Designing a minibinder against ribonuclease VapC

A phenylalanine sits in the middle of this site on the bacterial ribonuclease VapC, with a tryptophan-bearing helix on one side and a strand and loops on the other. The binder, 71 residues long, lays two helices across it. All structures and outcomes here are computed, and none has been checked by experiment.

Target sequence: MASALIDASALVAMFGLGQPHGERYRDLLELAGLERWVLSTTWPCVVEASYLLEPPQRFDMLNWLGEGAVAVFPFGQEALLEFVPLMRRYTERPRTEMDLADASLYWLAVDTGITRIMTLDKRDFSRYRLPDGRAFEIL

Starting binder: DDDDDDDEEEIRERVREAEKYLNYFKKYGSPAAARALRIVIRNFEEFNEEYGDEELEELIEELREILEELE

Computed backbone of the complex, before any changes:
Amino acid sequence: MASALIDASALVAMFGLGQPHGERYRDLLELAGLERWVLSTTWPCVVEASYLLEPPQRFDMLNWLGEGAVAVFPFGQEALLEFVPLMRRYTERPRTEMDLADASLYWLAVDTGITRIMTLDKRDFSRYRLPDGRAFEIL
Amino acid sequence: DDDDDDDEEEIRERVREAEKYLNYFKKYGSPAAARALRIVIRNFEEFNEEYGDEELEELIEELREILEELE
């Protein structure tokens, strides 16, 4: 396994206190380091995780990202025109929503071809389908 | 044992993924993406220090060329 995406929920599990899946994700991070995986996320995922973490753990995550542990991918303003149709497609209020962070990871998966993902949002990510019909491979 | 076969599978997977990143950065390369590209290159370089695969090295060099244009 050479690459994986990381969403906000997995970042929170990795860094947050009392996270029920924290040990599993920390073990995955250790394996990724030993095997030299390229870990990738997007700025909306970082912002969401930062918002959800308490200050000590938030700062730990931000330092870790700043040291280059994960490739954080930008996108241009024009990508929003691709995100909105995706978000409309996968949002069924009030029960489910594809938010901006999910849309940005979907977009990254399409354009890199990387579908392996670390996420606790298994219900949401298991229902997404890339244009070629591929599903996310949830770790 | 099949240690060499396992290594070959990992090397080929790295080559396929490096090709995907190369295509991505040819399309979306910008100064804002330079840090992400540098991280991607570093990971492939560190992997290939052990294996010295020529196909992977060529792809890493193409990624370096894009990085130079972004920085």

Each mutant is made from, and compared with, the best design so far, called the parent. Changes are always in the binder.

The first mutant is Y28L/A32K. Y28, in helix 1, lies against target W107 and hydrogen bonds to target D111, while A32, in helix 2, touches target P74. The pair likely makes a much poorer binder than the parent, with no reliable placement on the target. Leucine cannot make the hydrogen bond and lysine may crowd the proline, but either could be responsible.

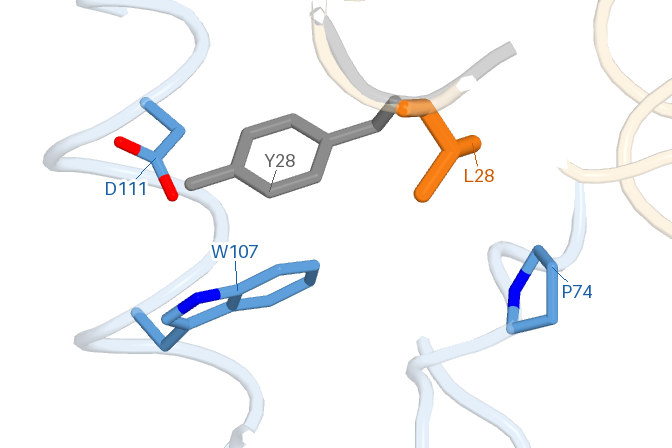
Y28L laid onto the parent's pose near target P74, W107 and D111, with the old side chain gray, the new one orange and target residues blue. Dashes in these pictures mark polar contacts in a single prediction; the text follows the consensus of the predictions, so the two can differ.

E17D shortens a helix 1 glutamate that touches target A2, hydrogen bonds to target S3 and forms a salt bridge with target R116. Predicted engagement with the target intensifies greatly, and this mutant becomes the parent. D17 keeps a hydrogen bond to S3. The shorter side chain may hold its carboxylate there with less freedom to move, though the contacts alone do not explain the gain.

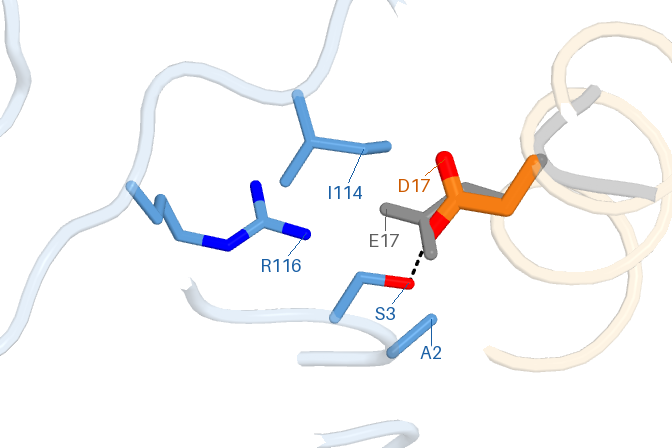
E17D beside target A2, S3, I114 and R116.

D17G/Y24D/E46D alters three contacts. D17 bonds to target S3, Y24 in helix 1 nestles among target F73, W107, L108, D111 and T112, and E46 in helix 2 pairs with target R36. Modelled with the target, the mutant seems far weaker and has no dependable pose. Putting a carboxylate in a largely hydrophobic pocket, next to D111, is a plausible cause, although the other changes may contribute.

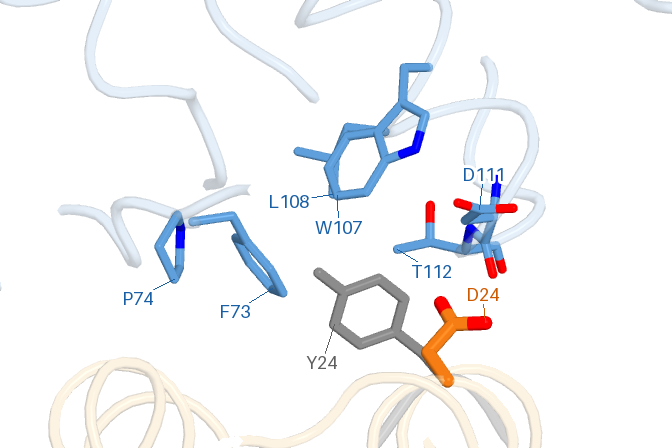
Y24D laid onto the parent's pose among target F73, W107, L108, D111 and T112.

In Y21H/A32L/A33G, the helix 1 tyrosine being replaced covers target V38 and F73 and bonds to target S3, and both alanines touch target P74. This is likely a much poorer binder, and its position on the target is uncertain. Histidine offers less hydrophobic surface, leucine adds bulk and glycine can loosen a helix, but these effects cannot be separated.

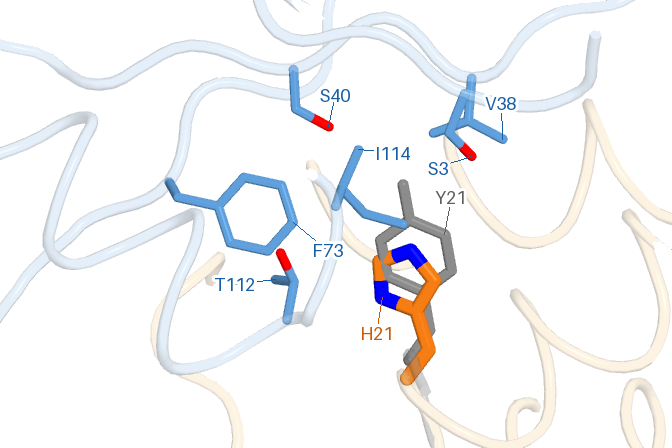
Y21H laid onto the parent's pose near target S3, V38, S40 and F73.

R14Q/I39S changes both helices. R14 hydrogen bonds to the backbone of target M1 and E35, and I39 rests against target G68, V70 and A71. Predicted engagement fades sharply, leaving no trustworthy pose. Glutamine may fall short of the backbone groups that arginine reaches, and serine gives up most of the isoleucine's nonpolar surface.

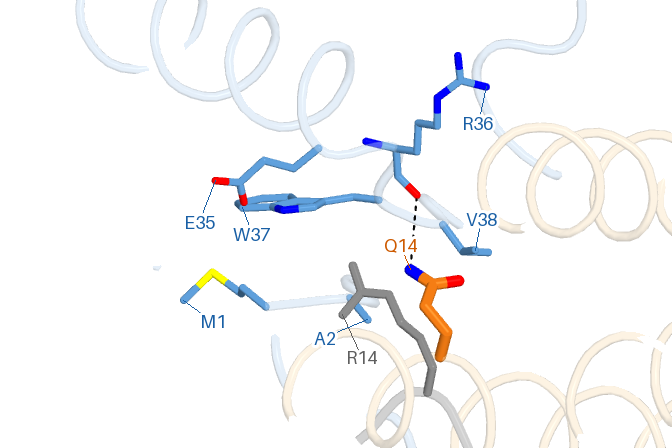
R14Q near target M1, A2, E35 and R36.

K20L/Y21W changes neighbours in helix 1. K20 touches target G113 and sits near the like charge of target R134, while Y21 contacts target S3, V38 and F73. The modelled mutant appears far weaker and does not settle convincingly on the target. Any relief of charge repulsion may be outweighed by a poor fit of the larger tryptophan or the branched leucine.

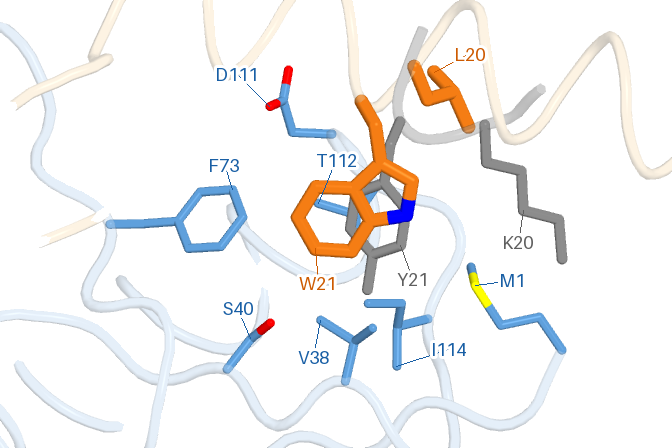
Y21W and K20L near target V38, F73, T112 and I114.

N43Y/F47K replaces helix 2 residues that lie against target V38 and R36, respectively. The result is likely a much poorer binder. Y43 adds contact with target W37 and a hydrogen bond to the backbone of target A69, and K47 still touches R36, but binder Y21 loses its bond to target S3. Placing a lysine beside an arginine may cost more than the new contacts repay.

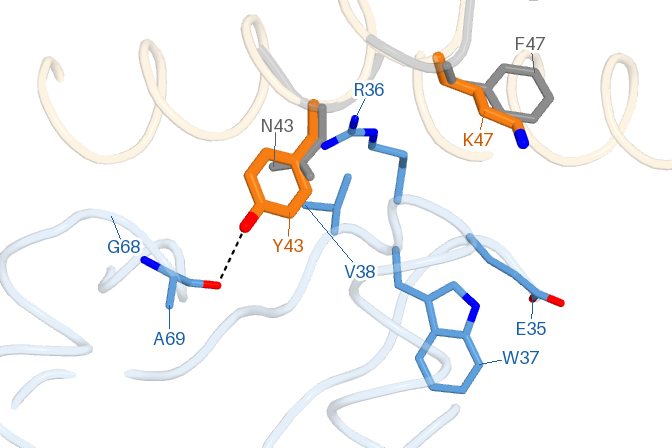
N43Y and F47K near target R36, W37, V38 and A69.

F47L changes only the phenylalanine lying against target R36. Engagement is predicted to fade greatly. Leucine still touches the arginine, while at the other end of the site binder E13 loses its hold on target M1. An aromatic face can interact favorably with arginine's positive charge in a way that leucine cannot, which would also fit the result with lysine.

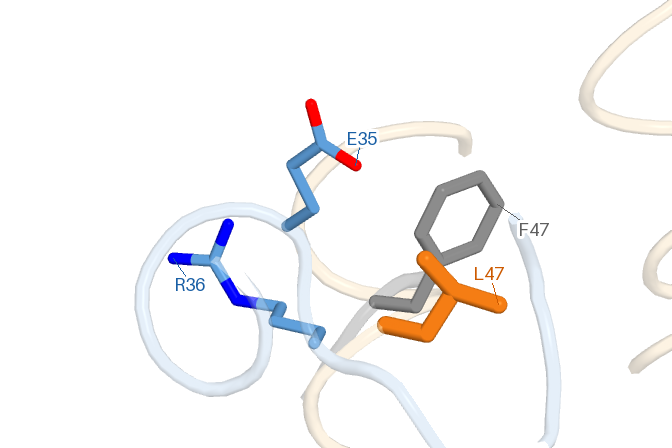
F47L beside target E35 and R36.

A33F/I39R enlarges two helix 2 residues, the alanine against target P74 and the isoleucine against target G68, V70 and A71. In the model this mutant seems far weaker, with no credible bound arrangement. The ring may not fit beside the proline, and arginine brings charge to a small nonpolar patch. Neither change is tested alone.

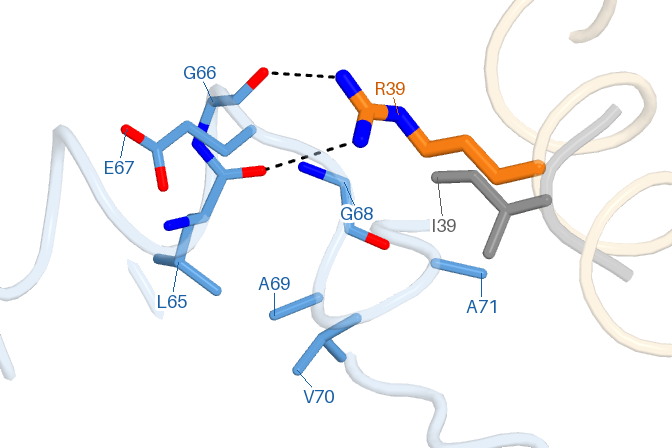
I39R near target G68, V70 and A71.

K20S removes the lysine that touches target G113 and approaches target R134. It likely gives a poorer binder than the parent. S20 contacts target T112 and hydrogen bonds to its backbone, and binder Y21 switches its hydrogen bond from target S3 to target S40. These contacts do not explain the decline, but removing the like charge is evidently not enough to help.

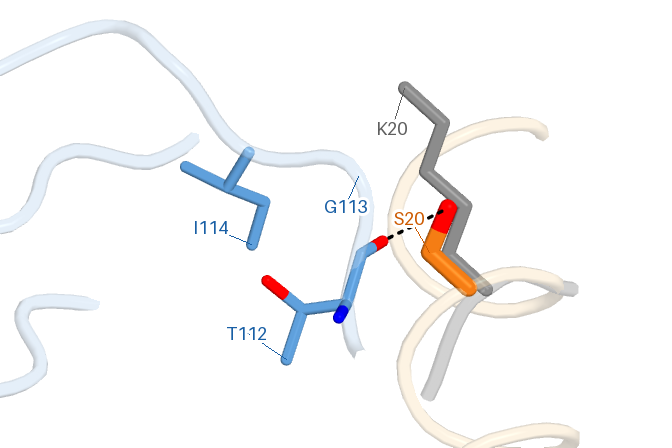
K20S beside target T112, G113 and I114.

Y24P/A32T replaces the tyrosine seated between target F73, W107 and L108, along with an alanine touching target P74. Predicted engagement fades steeply, and the binder cannot be placed with confidence. Proline removes the ring and tends to break a helix, making it the likelier cause, though threonine may also fit poorly.

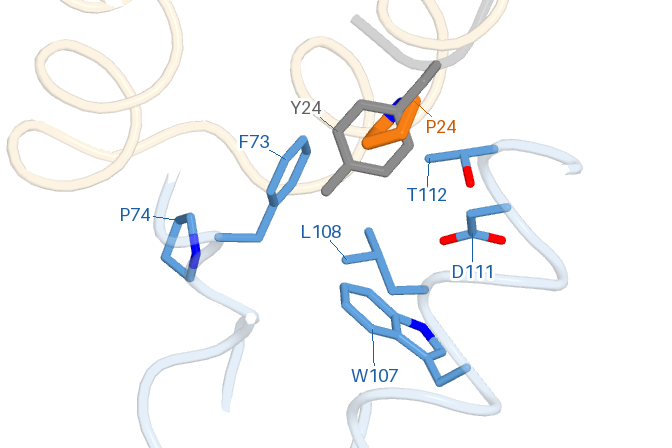
Y24P laid onto the parent's pose among target F73, P74, W107 and L108.

K20G/E46A trims the lysine near target G113 and R134 and the glutamate paired with target R36. The modelled mutant appears to be a stronger binder and becomes the parent. G20 only grazes target D111 and T112, and A46 touches R36 without a salt bridge. Binder D17 now sits against target S3, and binder Y21 contacts target T112 and bonds to target S40 in place of S3. Helix 1 may be settling closer, but K20S causes a similar Y21 shift without benefit, and neither change can be credited alone.

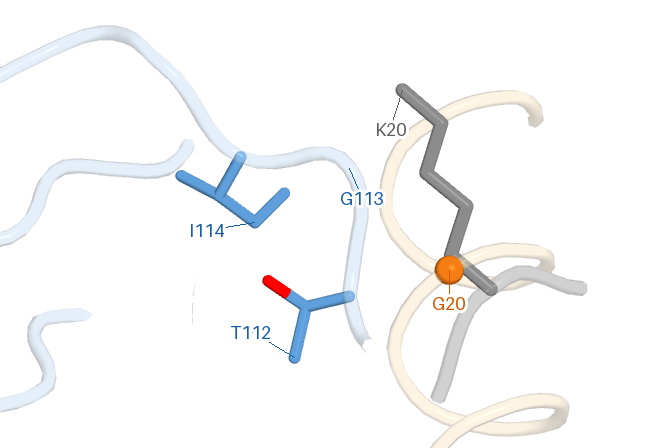
K20G beside target T112, G113 and I114.

E13D shortens a helix 1 glutamate that hydrogen bonds to the backbone of target M1. Predicted binding is on par with the parent, and the change is not kept. D13 makes only slight contact with target M1 and A2, while binder E10 picks up a bond to the M1 backbone, which may compensate.

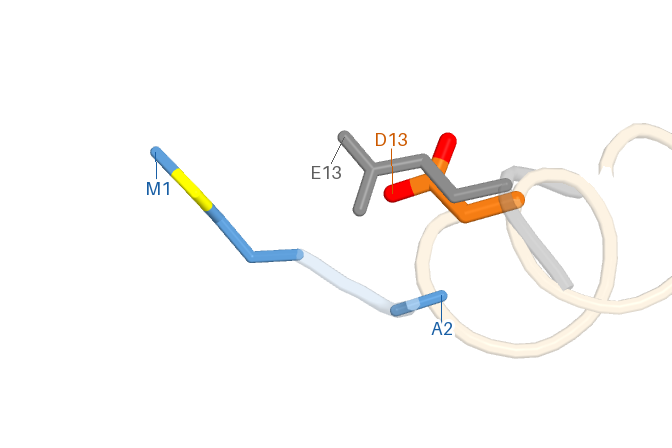
E13D beside target M1 and A2.

D17E/G20K/Y21F restores two starting residues and removes a hydroxyl. In the parent, D17 engages target S3, I114 and R116, G20 makes little contact, and Y21 bonds to target S40. Predicted engagement fades greatly. E17 still bonds to S3, K20 again approaches target R134, and F21 keeps the ring contacts but not the hydrogen bond. Binder N23 and K27 also lose their polar links to target D111. The earlier E17D result suggests that reversing it explains some of the loss.

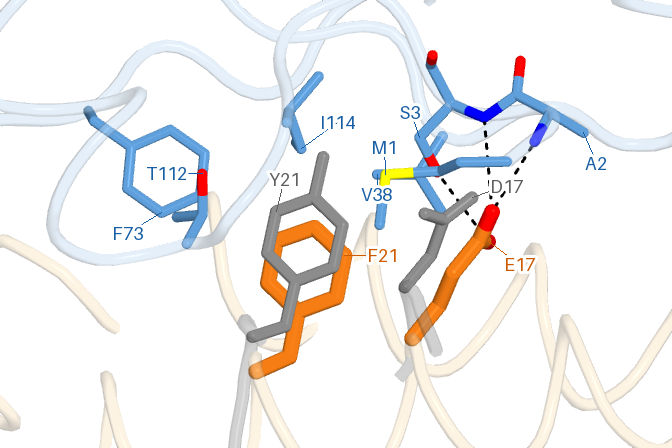
Y21F and D17E near target S3, V38, F73, T112 and I114.

Y24F removes the hydroxyl from the tyrosine in the pocket around target F73, W107 and L108, which in this parent also bonds to the backbone of target P74. The modelled mutant seems no different as a binder, so Y24 stays. F24 loses the hydrogen bond but touches the same pocket residues, suggesting that the ring does the useful work.

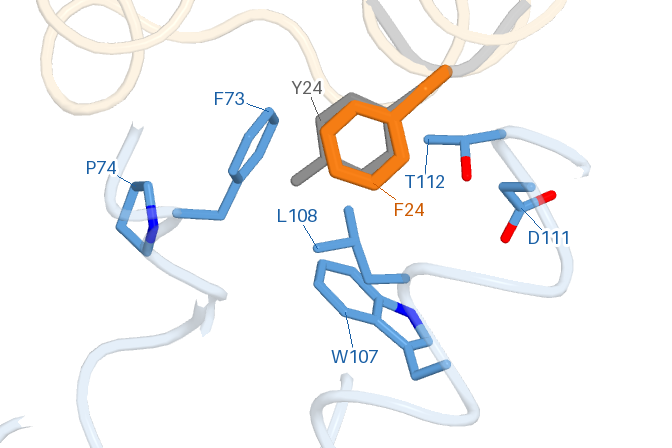
Y24F among target F73, P74, W107, L108 and D111.

D6E/Y28H/N43T combines three changes. D6 has no steady target contact, Y28 touches and hydrogen bonds to target W107 and D111, and N43 lies against target V38. This is likely a better binder, and it becomes the parent. E6 likewise makes no lasting contact, H28 stays against W107 and keeps the bond to D111, and T43 touches target R36 as well as V38. Binder R35 loses its bond to the backbone of target G66. A compact polar ring and threonine's methyl group may suit these spots, but the contributions are not separated.

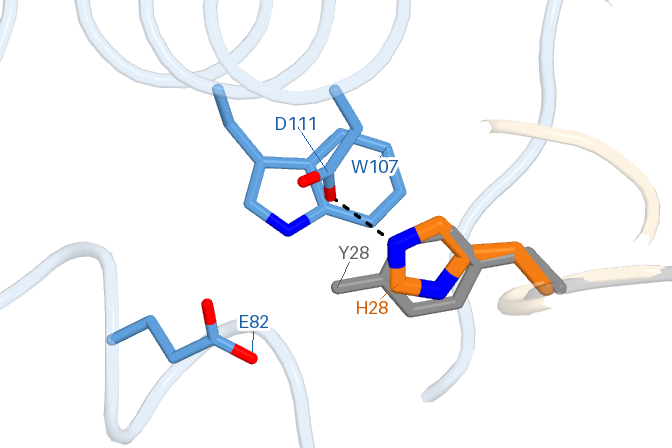
Y28H near target E82, W107 and D111.

A36E/F47A changes the helix 2 alanine against target F73 and the phenylalanine against target R36. Engagement with the target is predicted to fade sharply. E36 spreads across target A71, V72, F73 and P74, and A47 still touches R36, but binder A32 loses target P74 and binder I39 loses target V70. The glutamate may wedge the helix away, although F47L suggests that losing the ring could be enough.

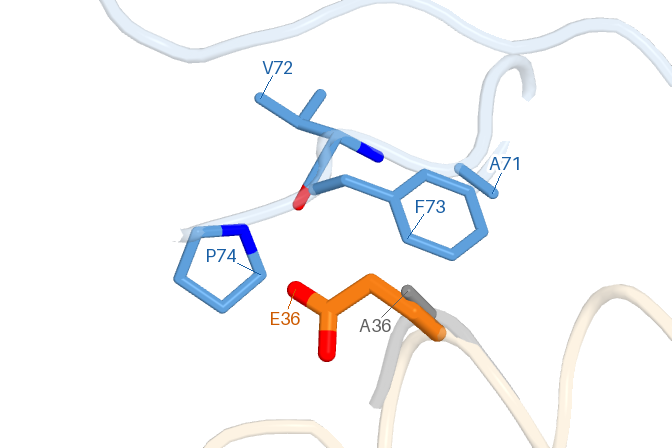
A36E against target A71, V72, F73 and P74.

The best design overall carries D6E/E17D/K20G/Y28H/N43T/E46A. It is predicted to bind far better than the start, and its interface is modelled with confidence.

Final binder: DDDDDEDEEEIRERVRDAEGYLNYFKKHGSPAAARALRIVIRTFEAFNEEYGDEELEELIEELREILEELE

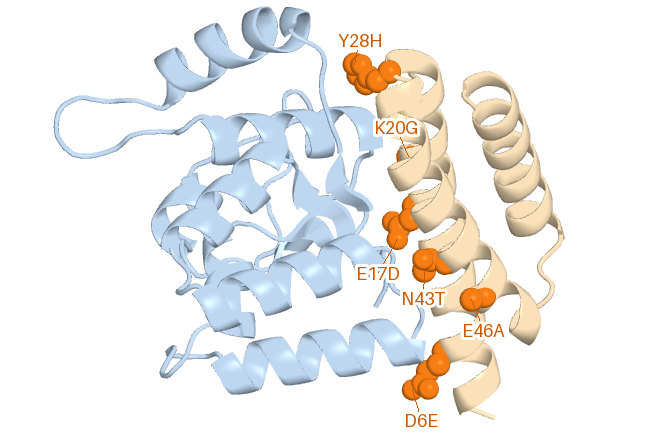
The whole final complex, with the target pale blue, the binder pale orange and side chains that differ from the start as orange spheres.

The predictions favor an aromatic core around target F73. Binder position 24 takes tyrosine or phenylalanine in the pocket beside target W107 and L108, and Y21 covers target V38 and F73 while bonding to target S40. The clearest single-change preferences are aspartate over glutamate at binder position 17, facing target S3, and phenylalanine over leucine at binder position 47, against target R36.

Evidence from combined changes is less certain. It favors a ring at binder position 28 that can bond to target D111, alanines at 32, 33 and 36 against target P74 and F73, a hydrophobic I39, and R14 reaching the target backbone. Binder G20 with A46 is favored as a pair, and T43 alongside H28 and E6, while position 13 accepts either acid. The predictions argue against charge or proline in the aromatic pocket, bulk at the close-fitting alanines, and serine at binder position 20. Extra contacts alone do not signal better predicted binding.